Swaps in a nanobody against FlgN

The target is the FlgN protein: MSIDTLSEKLANLMTEETNLLNSISDKEEKLQKALRENKWDDMEIIINSLSPLSLKMEKVEAERDKTFNTLKRELNKKEDDGFYAVAMHMNDKNREDCLGGYRRMKIALLKMQGITAGIDQYVRTVGETSRAVLEEVFPHRKGRIYSNRGCEKPVQADPMILNRHL

The starting nanobody, numbered sequentially along its chain: EVQLQASGGGLVQAGGSLRLSCAASGSDFRIISMAWYRQSPGKERELVAKSFLGRPTYADSVKGRFTISNDAAKNTVDLQMNSLKPEDTAVYYCNALPYDIRGFFLRFRNVWGQGTQVTVSS

Predicted complex (target, then binder):
Amino acid sequence: MSIDTLSEKLANLMTEETNLLNSISDKEEKLQKALRENKWDDMEIIINSLSPLSLKMEKVEAERDKTFNTLKRELNKKEDDGFYAVAMHMNDKNREDCLGGYRRMKIALLKMQGITAGIDQYVRTVGETSRAVLEEVFPHRKGRIYSNRGCEKPVQADPMILNRHL
Amino acid sequence: EVQLQASGGGLVQAGGSLRLSCAASGSDFRIISMAWYRQSPGKERELVAKSFLGRPTYADSVKGRFTISNDAAKNTVDLQMNSLKPEDTAVYYCNALPYDIRGFFLRFRNVWGQGTQVTVSS
């Protein structure tokens, strides 16, 4: 597959991922509202509708990662070279499409990330009255939820690494 | 990954009581709901009781006789079954709806425990 064809495919995959991120964000906003209004029937419907979107997102992310890595190999780039280093070698149209797609995808990711964090905070708050008292008395925490990285830092909004294991 | 272990089943006389317990184990999860379902031979699995963020609901057939409760110290949900009837005879299944955050996504999964037999003799 040529560099031009791979670059076009990458742009299309970033657009598809952005549309999925926006769809997930919309459903998560509705989930957040249903949680606050105690509408458990609505929540179940929304949660069930998220599962196929999550599966589709995983497939799109895998294909994007594969396409990006193939492109890096065709350009003789190192495995850890980032998106902008690769984009510099695209033709003008593909570079503009990929740069625009990357920017839109990053914005969509940041939006979804904020909604996700808000939902998690709400569930923790509703559940923590009972659990926090017991965990304070009998802590068992060995690591944090970031157990595979070794250090705590802000979660990066780089969409090219979304499908990495944590 | 989240695993559920159900216990407390057995044989009991009509009018008796049993307490089922379901323990959730695993790491890096939050549970939005836990529920008990039952299935009699030849019938569909039916909801018995659900605890949604601590709010209980019950099937009409068990209201006033069964009580669902959370035990945060044991990370369990229990089903106290009183005034048992022969028609309560079934395999009882614990269900949970945990979620975690992987990358930046909420991941919800329905998790089922192994069934536990409850037999109510007349």

All structures and binding effects described here are predicted by computation, and none has been measured in a laboratory.

1. Binder L53, in CDR2, rests against target V126. Assume L53F is introduced: is binding predicted to drop? Yes, it is. The ring settles against target L35, W40 and M43 instead, the pose shifts, and binder R55 no longer packs against target N38. New contacts elsewhere, including a salt bridge from binder R107 to target E58, apparently do not make up for the rearrangement. L53 stays.

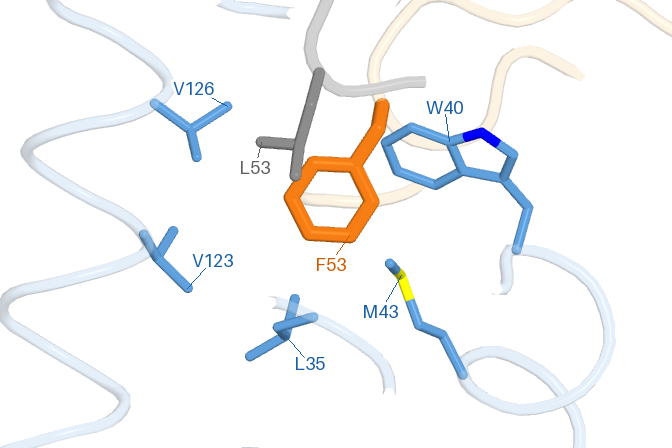
L53F beside target L35, W40, M43, V123 and V126, with the old side chain gray, the new one orange and target residues blue. The close-ups each come from a single predicted structure, whose polar contacts are dashed; only those that persist from model to model count as bonds in the text.

2. Binder F105, in CDR3, lies against target M57 and M112. Following F105V, how does the variant compare with the starting design? It is predicted to bind comparably. Valine keeps target M112 and trades M57 for I24, while binder R107 pairs with target E58. The aromatic ring seems dispensable here, but the swap is not kept.

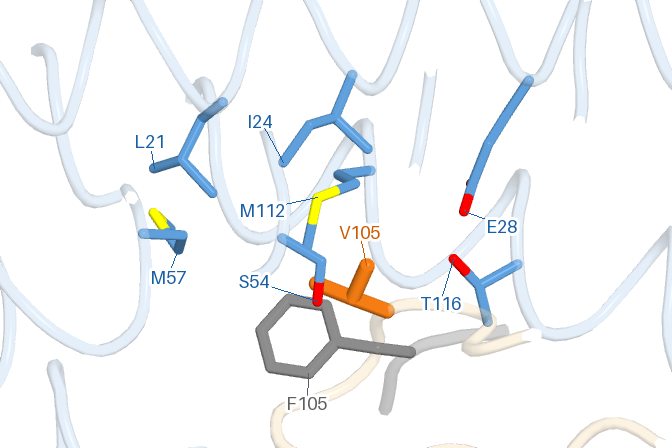
F105V with nearby target residues, including I24, M57 and M112.

3. Binder L106, in CDR3, nestles against target T116 and I119. What does L106G do to binding? It greatly weakens predicted binding, and the nanobody can no longer be placed reliably on the target. Glycine removes the hydrophobic side chain and loosens the backbone, so the loop probably loses an anchor. L106 stays.

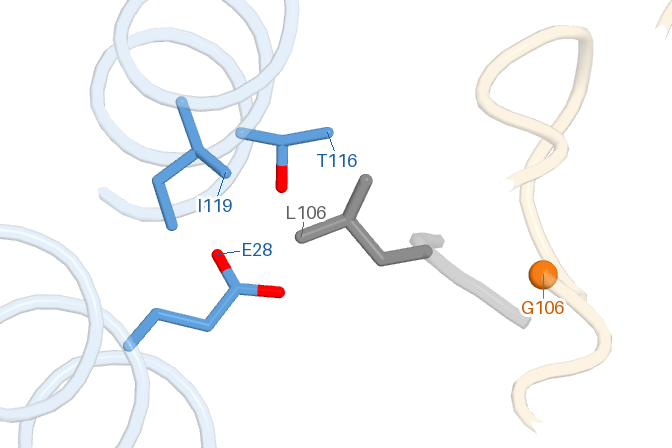
L106G laid onto the earlier design's pose, beside target E28, T116 and I119.

4. Suppose L106S replaces that same leucine against target T116 and I119. Is binding predicted to fall? Yes, steeply. No dependable pose emerges from which to read new contacts. Serine is probably too short and too polar to cover the surface that leucine covers, and the swap is dropped.

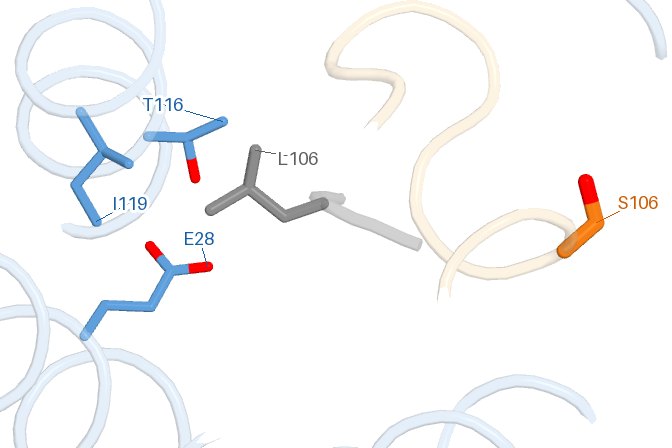
L106S overlaid on the earlier design's pose, with target E28, T116 and I119.

5. With L106Y putting a larger side chain where leucine meets target T116 and I119, how does the binder compare with the starting design? It is predicted to bind far worse, and its placement is again uncertain. Since glycine, serine and tyrosine all fare badly, the site likely needs a nonpolar side chain of about leucine's size and shape. The starting design remains the best design so far.

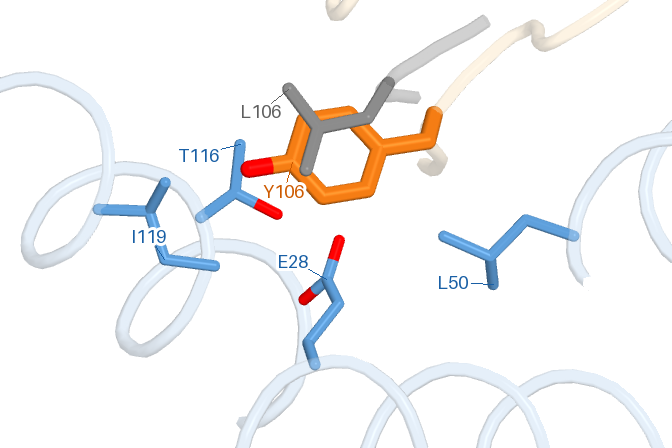
L106Y beside target E28, L50, T116 and I119.

6. Binder P98, in CDR3, makes no lasting contact with the target. What does P98A do to binding? It strengthens predicted binding. Alanine makes no lasting contact either, so the contacts do not explain the gain. The pose shifts, and one possibility is that lifting proline's backbone constraint lets the loop settle more comfortably. P98A is carried forward.

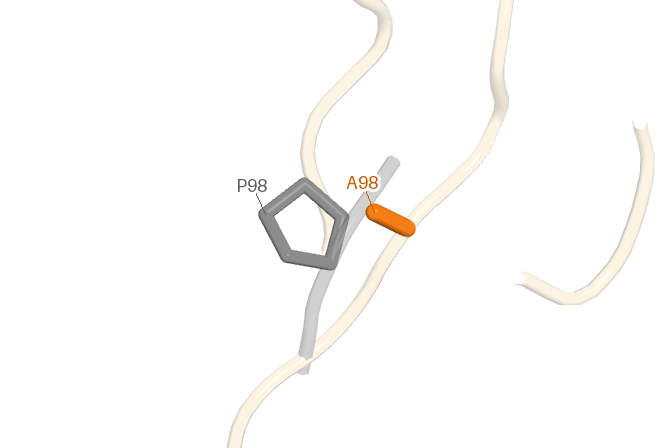
P98A, with no target residue close enough to be drawn.

7. In the design carrying P98A, binder F105 touches target I24, M57 and M112. Assume F105G is added: is binding predicted to drop? No, it is predicted to rise. Glycine only grazes the target, but binder F104 now reaches target M57 and E61, and the backbone of binder L106 forms a hydrogen bond to target E28. A few contacts go, including binder I101 against target D120. Removing the ring plausibly gives its neighbours the room or flexibility to fit better. F105G joins P98A in the best design so far.

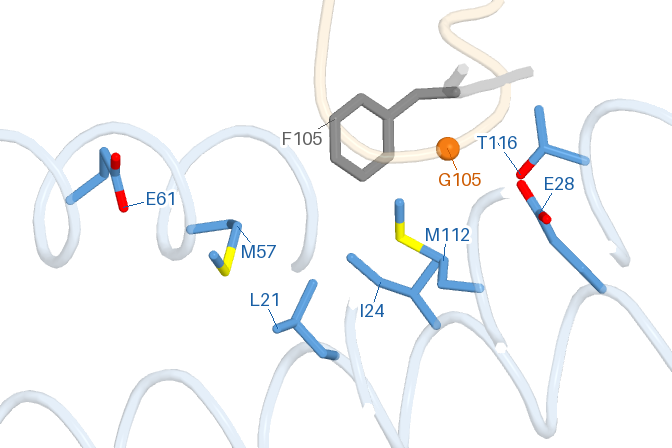
F105G among target residues including I24, E28, M57, E61 and M112.

8. Binder R30, in CDR1, forms a salt bridge with target D120 but sits near the positive charge of target R124. Following R30N, how does the variant compare with the best design so far? Its predicted binding is similar. Asparagine makes a hydrogen bond to target D120, and binder I101 regains contact with that residue. Losing an attraction and a repulsion together may roughly cancel out. R30 stays.

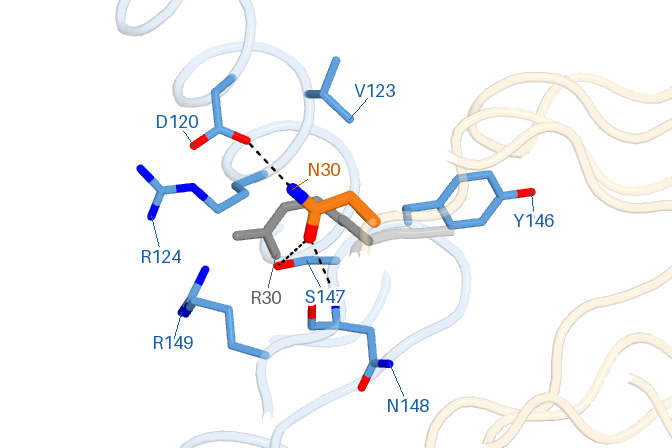
R30N with nearby target residues, including D120, V123 and R124.

9. Binder L53 now lies against target V123 and V126. What does L53F do to binding with P98A and F105G in place? Nothing notable; predicted binding holds steady. The ring again finds target L35, W40 and M43, while binder F52 loses target L35 and binder K50 gains a salt bridge to target E44. This looks like an even trade, and the contrast with the first variant suggests that a swap's cost depends on the rest of the binder. L53 stays.

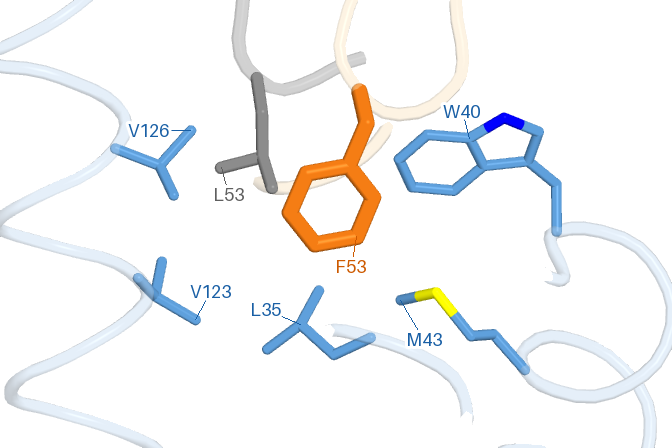
L53F in the later design, beside target L35, W40, M43, V123 and V126.

10. Binder S27, in CDR1, has no consistent partner on the target. If S27L is introduced, is binding predicted to drop? No, it is predicted to stay level. Leucine reaches target S147, but a small polar residue outside the main site probably offers it little hydrophobic surface to bury. The swap is not kept.

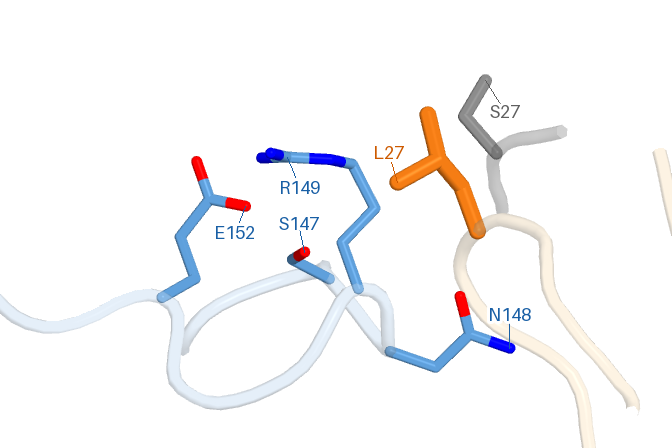
S27L near target S147, N148, R149 and E152.

11. Binder F108, in CDR3, presses against target L31 and I47. Following F108N, how does the binder compare with the best design so far? It is predicted to bind far worse. The nanobody adopts a different pose, in which asparagine merely brushes target S51. A small polar amide is a poor match for two aliphatic side chains, and the ring likely helps to hold the binder in position. F108 stays.

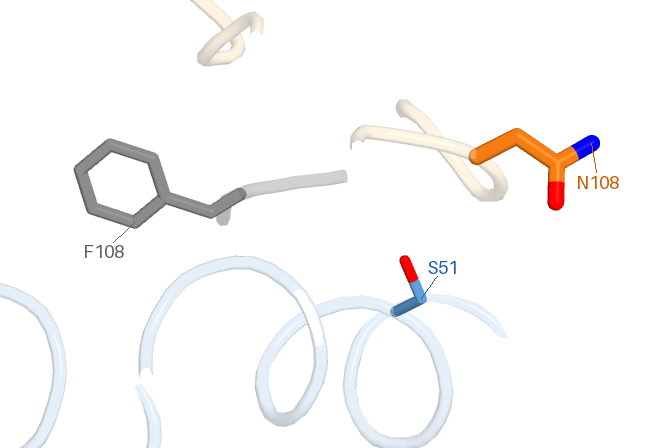
F108N near target S51, with the old binder laid onto the new pose.

12. Binder F104, in CDR3, spreads across target M57, E58, E61, L109 and M112. What does F104T do to binding? It weakens predicted binding. Of those target residues, threonine retains only M57. Lost packing is one possible cause, though threonine's polar, β-branched side chain may itself sit awkwardly in this loop. F104 stays.

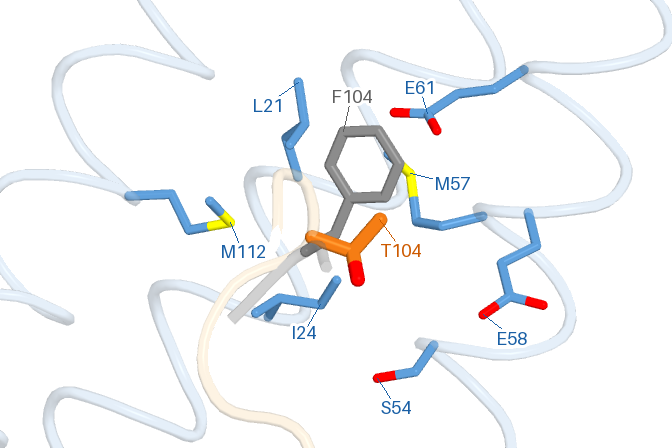
F104T among target residues including M57, E58, E61 and M112.

13. Binder R55, in CDR2, now only skims target N38. Assume R55K is introduced: is binding expected to fall? No, it is expected to hold level. Lysine keeps the positive charge and makes glancing contact with target W40. Neither side chain seems to contribute much, and the swap is not kept.

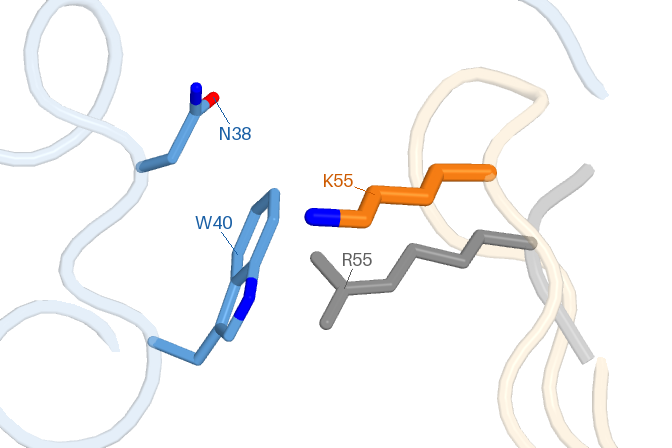
R55K beside target N38 and W40.

14. After F108L replaces the binder's ring against target L31 and I47, how does the variant compare with the best design so far? It is predicted to bind worse. Leucine keeps target I47, adds L50 and makes a backbone hydrogen bond to S51, but it loses L31. Binder L106 also stops packing against target E28. The loss is milder than with asparagine, which suggests that hydrophobicity does part of the job and the ring's size and shape do the rest. F108 stays.

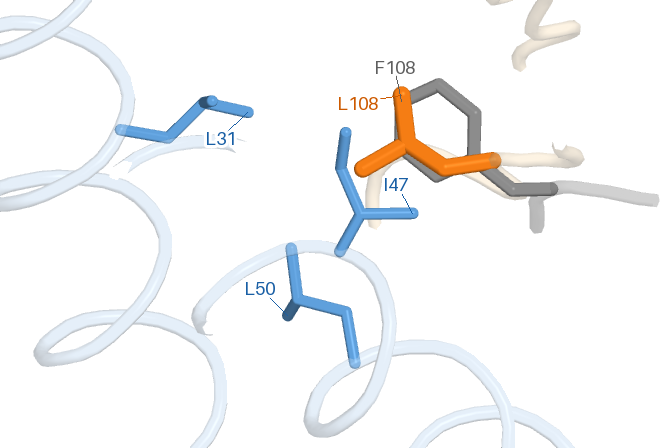
F108L beside target L31, I47 and L50.

15. What does F104A do to binding, given that the binder's ring touches target M57, E58, E61, L109 and M112? Nothing notable; predicted binding holds steady. Alanine, like threonine, retains only target M57, so lost packing cannot by itself explain the threonine result. Branching or polarity is the likelier problem, and the ring seems to contribute less than its broad contact suggests. The swap is not kept.

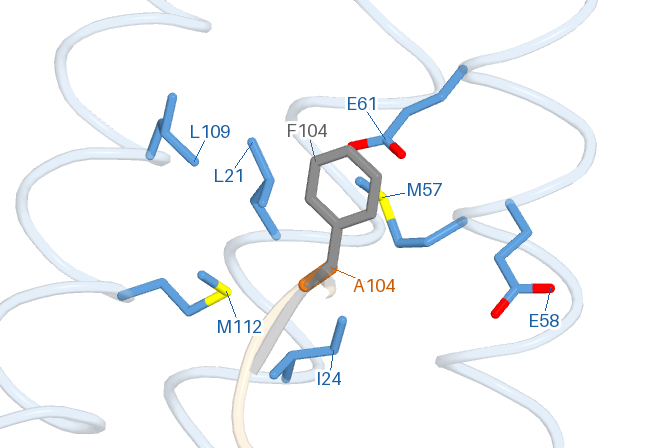
F104A among target residues including M57, E58, E61, L109 and M112.

16. Suppose S27W is made, at the binder serine that has no regular target contact. Is binding predicted to drop? No, it is predicted to stay about the same. Even tryptophan finds no lasting partner, so this position probably lies too far toward the edge for bulk to help. S27 stays.

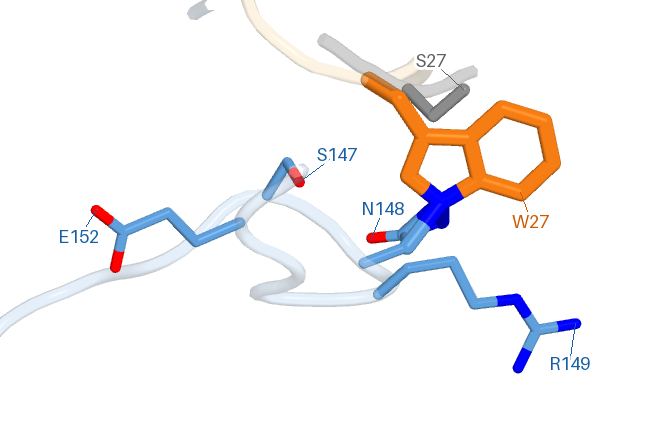
S27W near target S147, N148, R149 and E152.

17. Binder G105 makes only faint contact with target I24, E28, M112 and T116. Following G105H, how does the variant compare with the best design so far? It is predicted to bind worse. Histidine lies against target I24, S54, M57 and M112 and forms a hydrogen bond to S54, but binder F104 loses target M57. As with phenylalanine, a ring here may gain contacts of its own at the expense of the whole loop's fit. G105 stays.

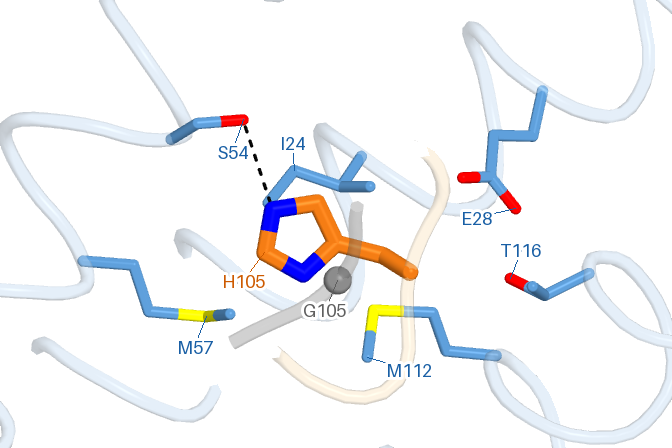
G105H beside target I24, E28, S54, M57, M112 and T116.

The best design overall carries P98A and F105G, has a confidently modelled interface, and is predicted to bind far better than the starting nanobody: EVQLQASGGGLVQAGGSLRLSCAASGSDFRIISMAWYRQSPGKERELVAKSFLGRPTYADSVKGRFTISNDAAKNTVDLQMNSLKPEDTAVYYCNALAYDIRGFGLRFRNVWGQGTQVTVSS

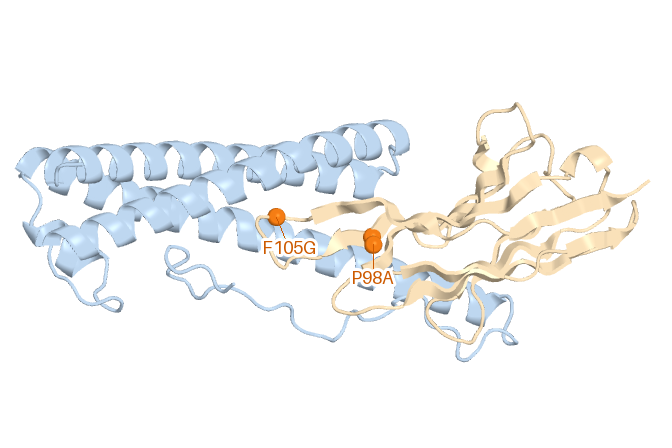
The whole final complex, with the target pale blue, the binder pale orange and the side chains that differ from the start as orange spheres.

Against FlgN, the predictions favor a CDR3 that sets well-fitted hydrophobic side chains onto the target's helices. The clearest anchors are binder L106, against target T116 and I119, and binder F108, against target L31 and I47. Position 106 favors leucine over tiny, polar or bulky aromatic replacements. Position 108 favors phenylalanine, with leucine predicted to bind worse and asparagine far worse.

Near these anchors, the predictions favor small residues: alanine over proline at binder position 98, and glycine over either ring tried at 105. Position 104 accepts phenylalanine or alanine but disfavors threonine. Extra contacts alone are a poor guide to predicted binding, and the swaps tried at binder positions 27, 30, 53 and 55 bring no gain.

The final model also places binder F52 against target L35, W40 and M43, binder I32 against target V123, and binder I101 against target T116. Acidic target residues find polar partners: D120 pairs with binder R30 and Y99, E58 with binder R107, and E28 with the backbone of binder L106. Binder I32, F52, Y99, I101 and R107 are never swapped, so the case for keeping them rests on their modelled contacts alone.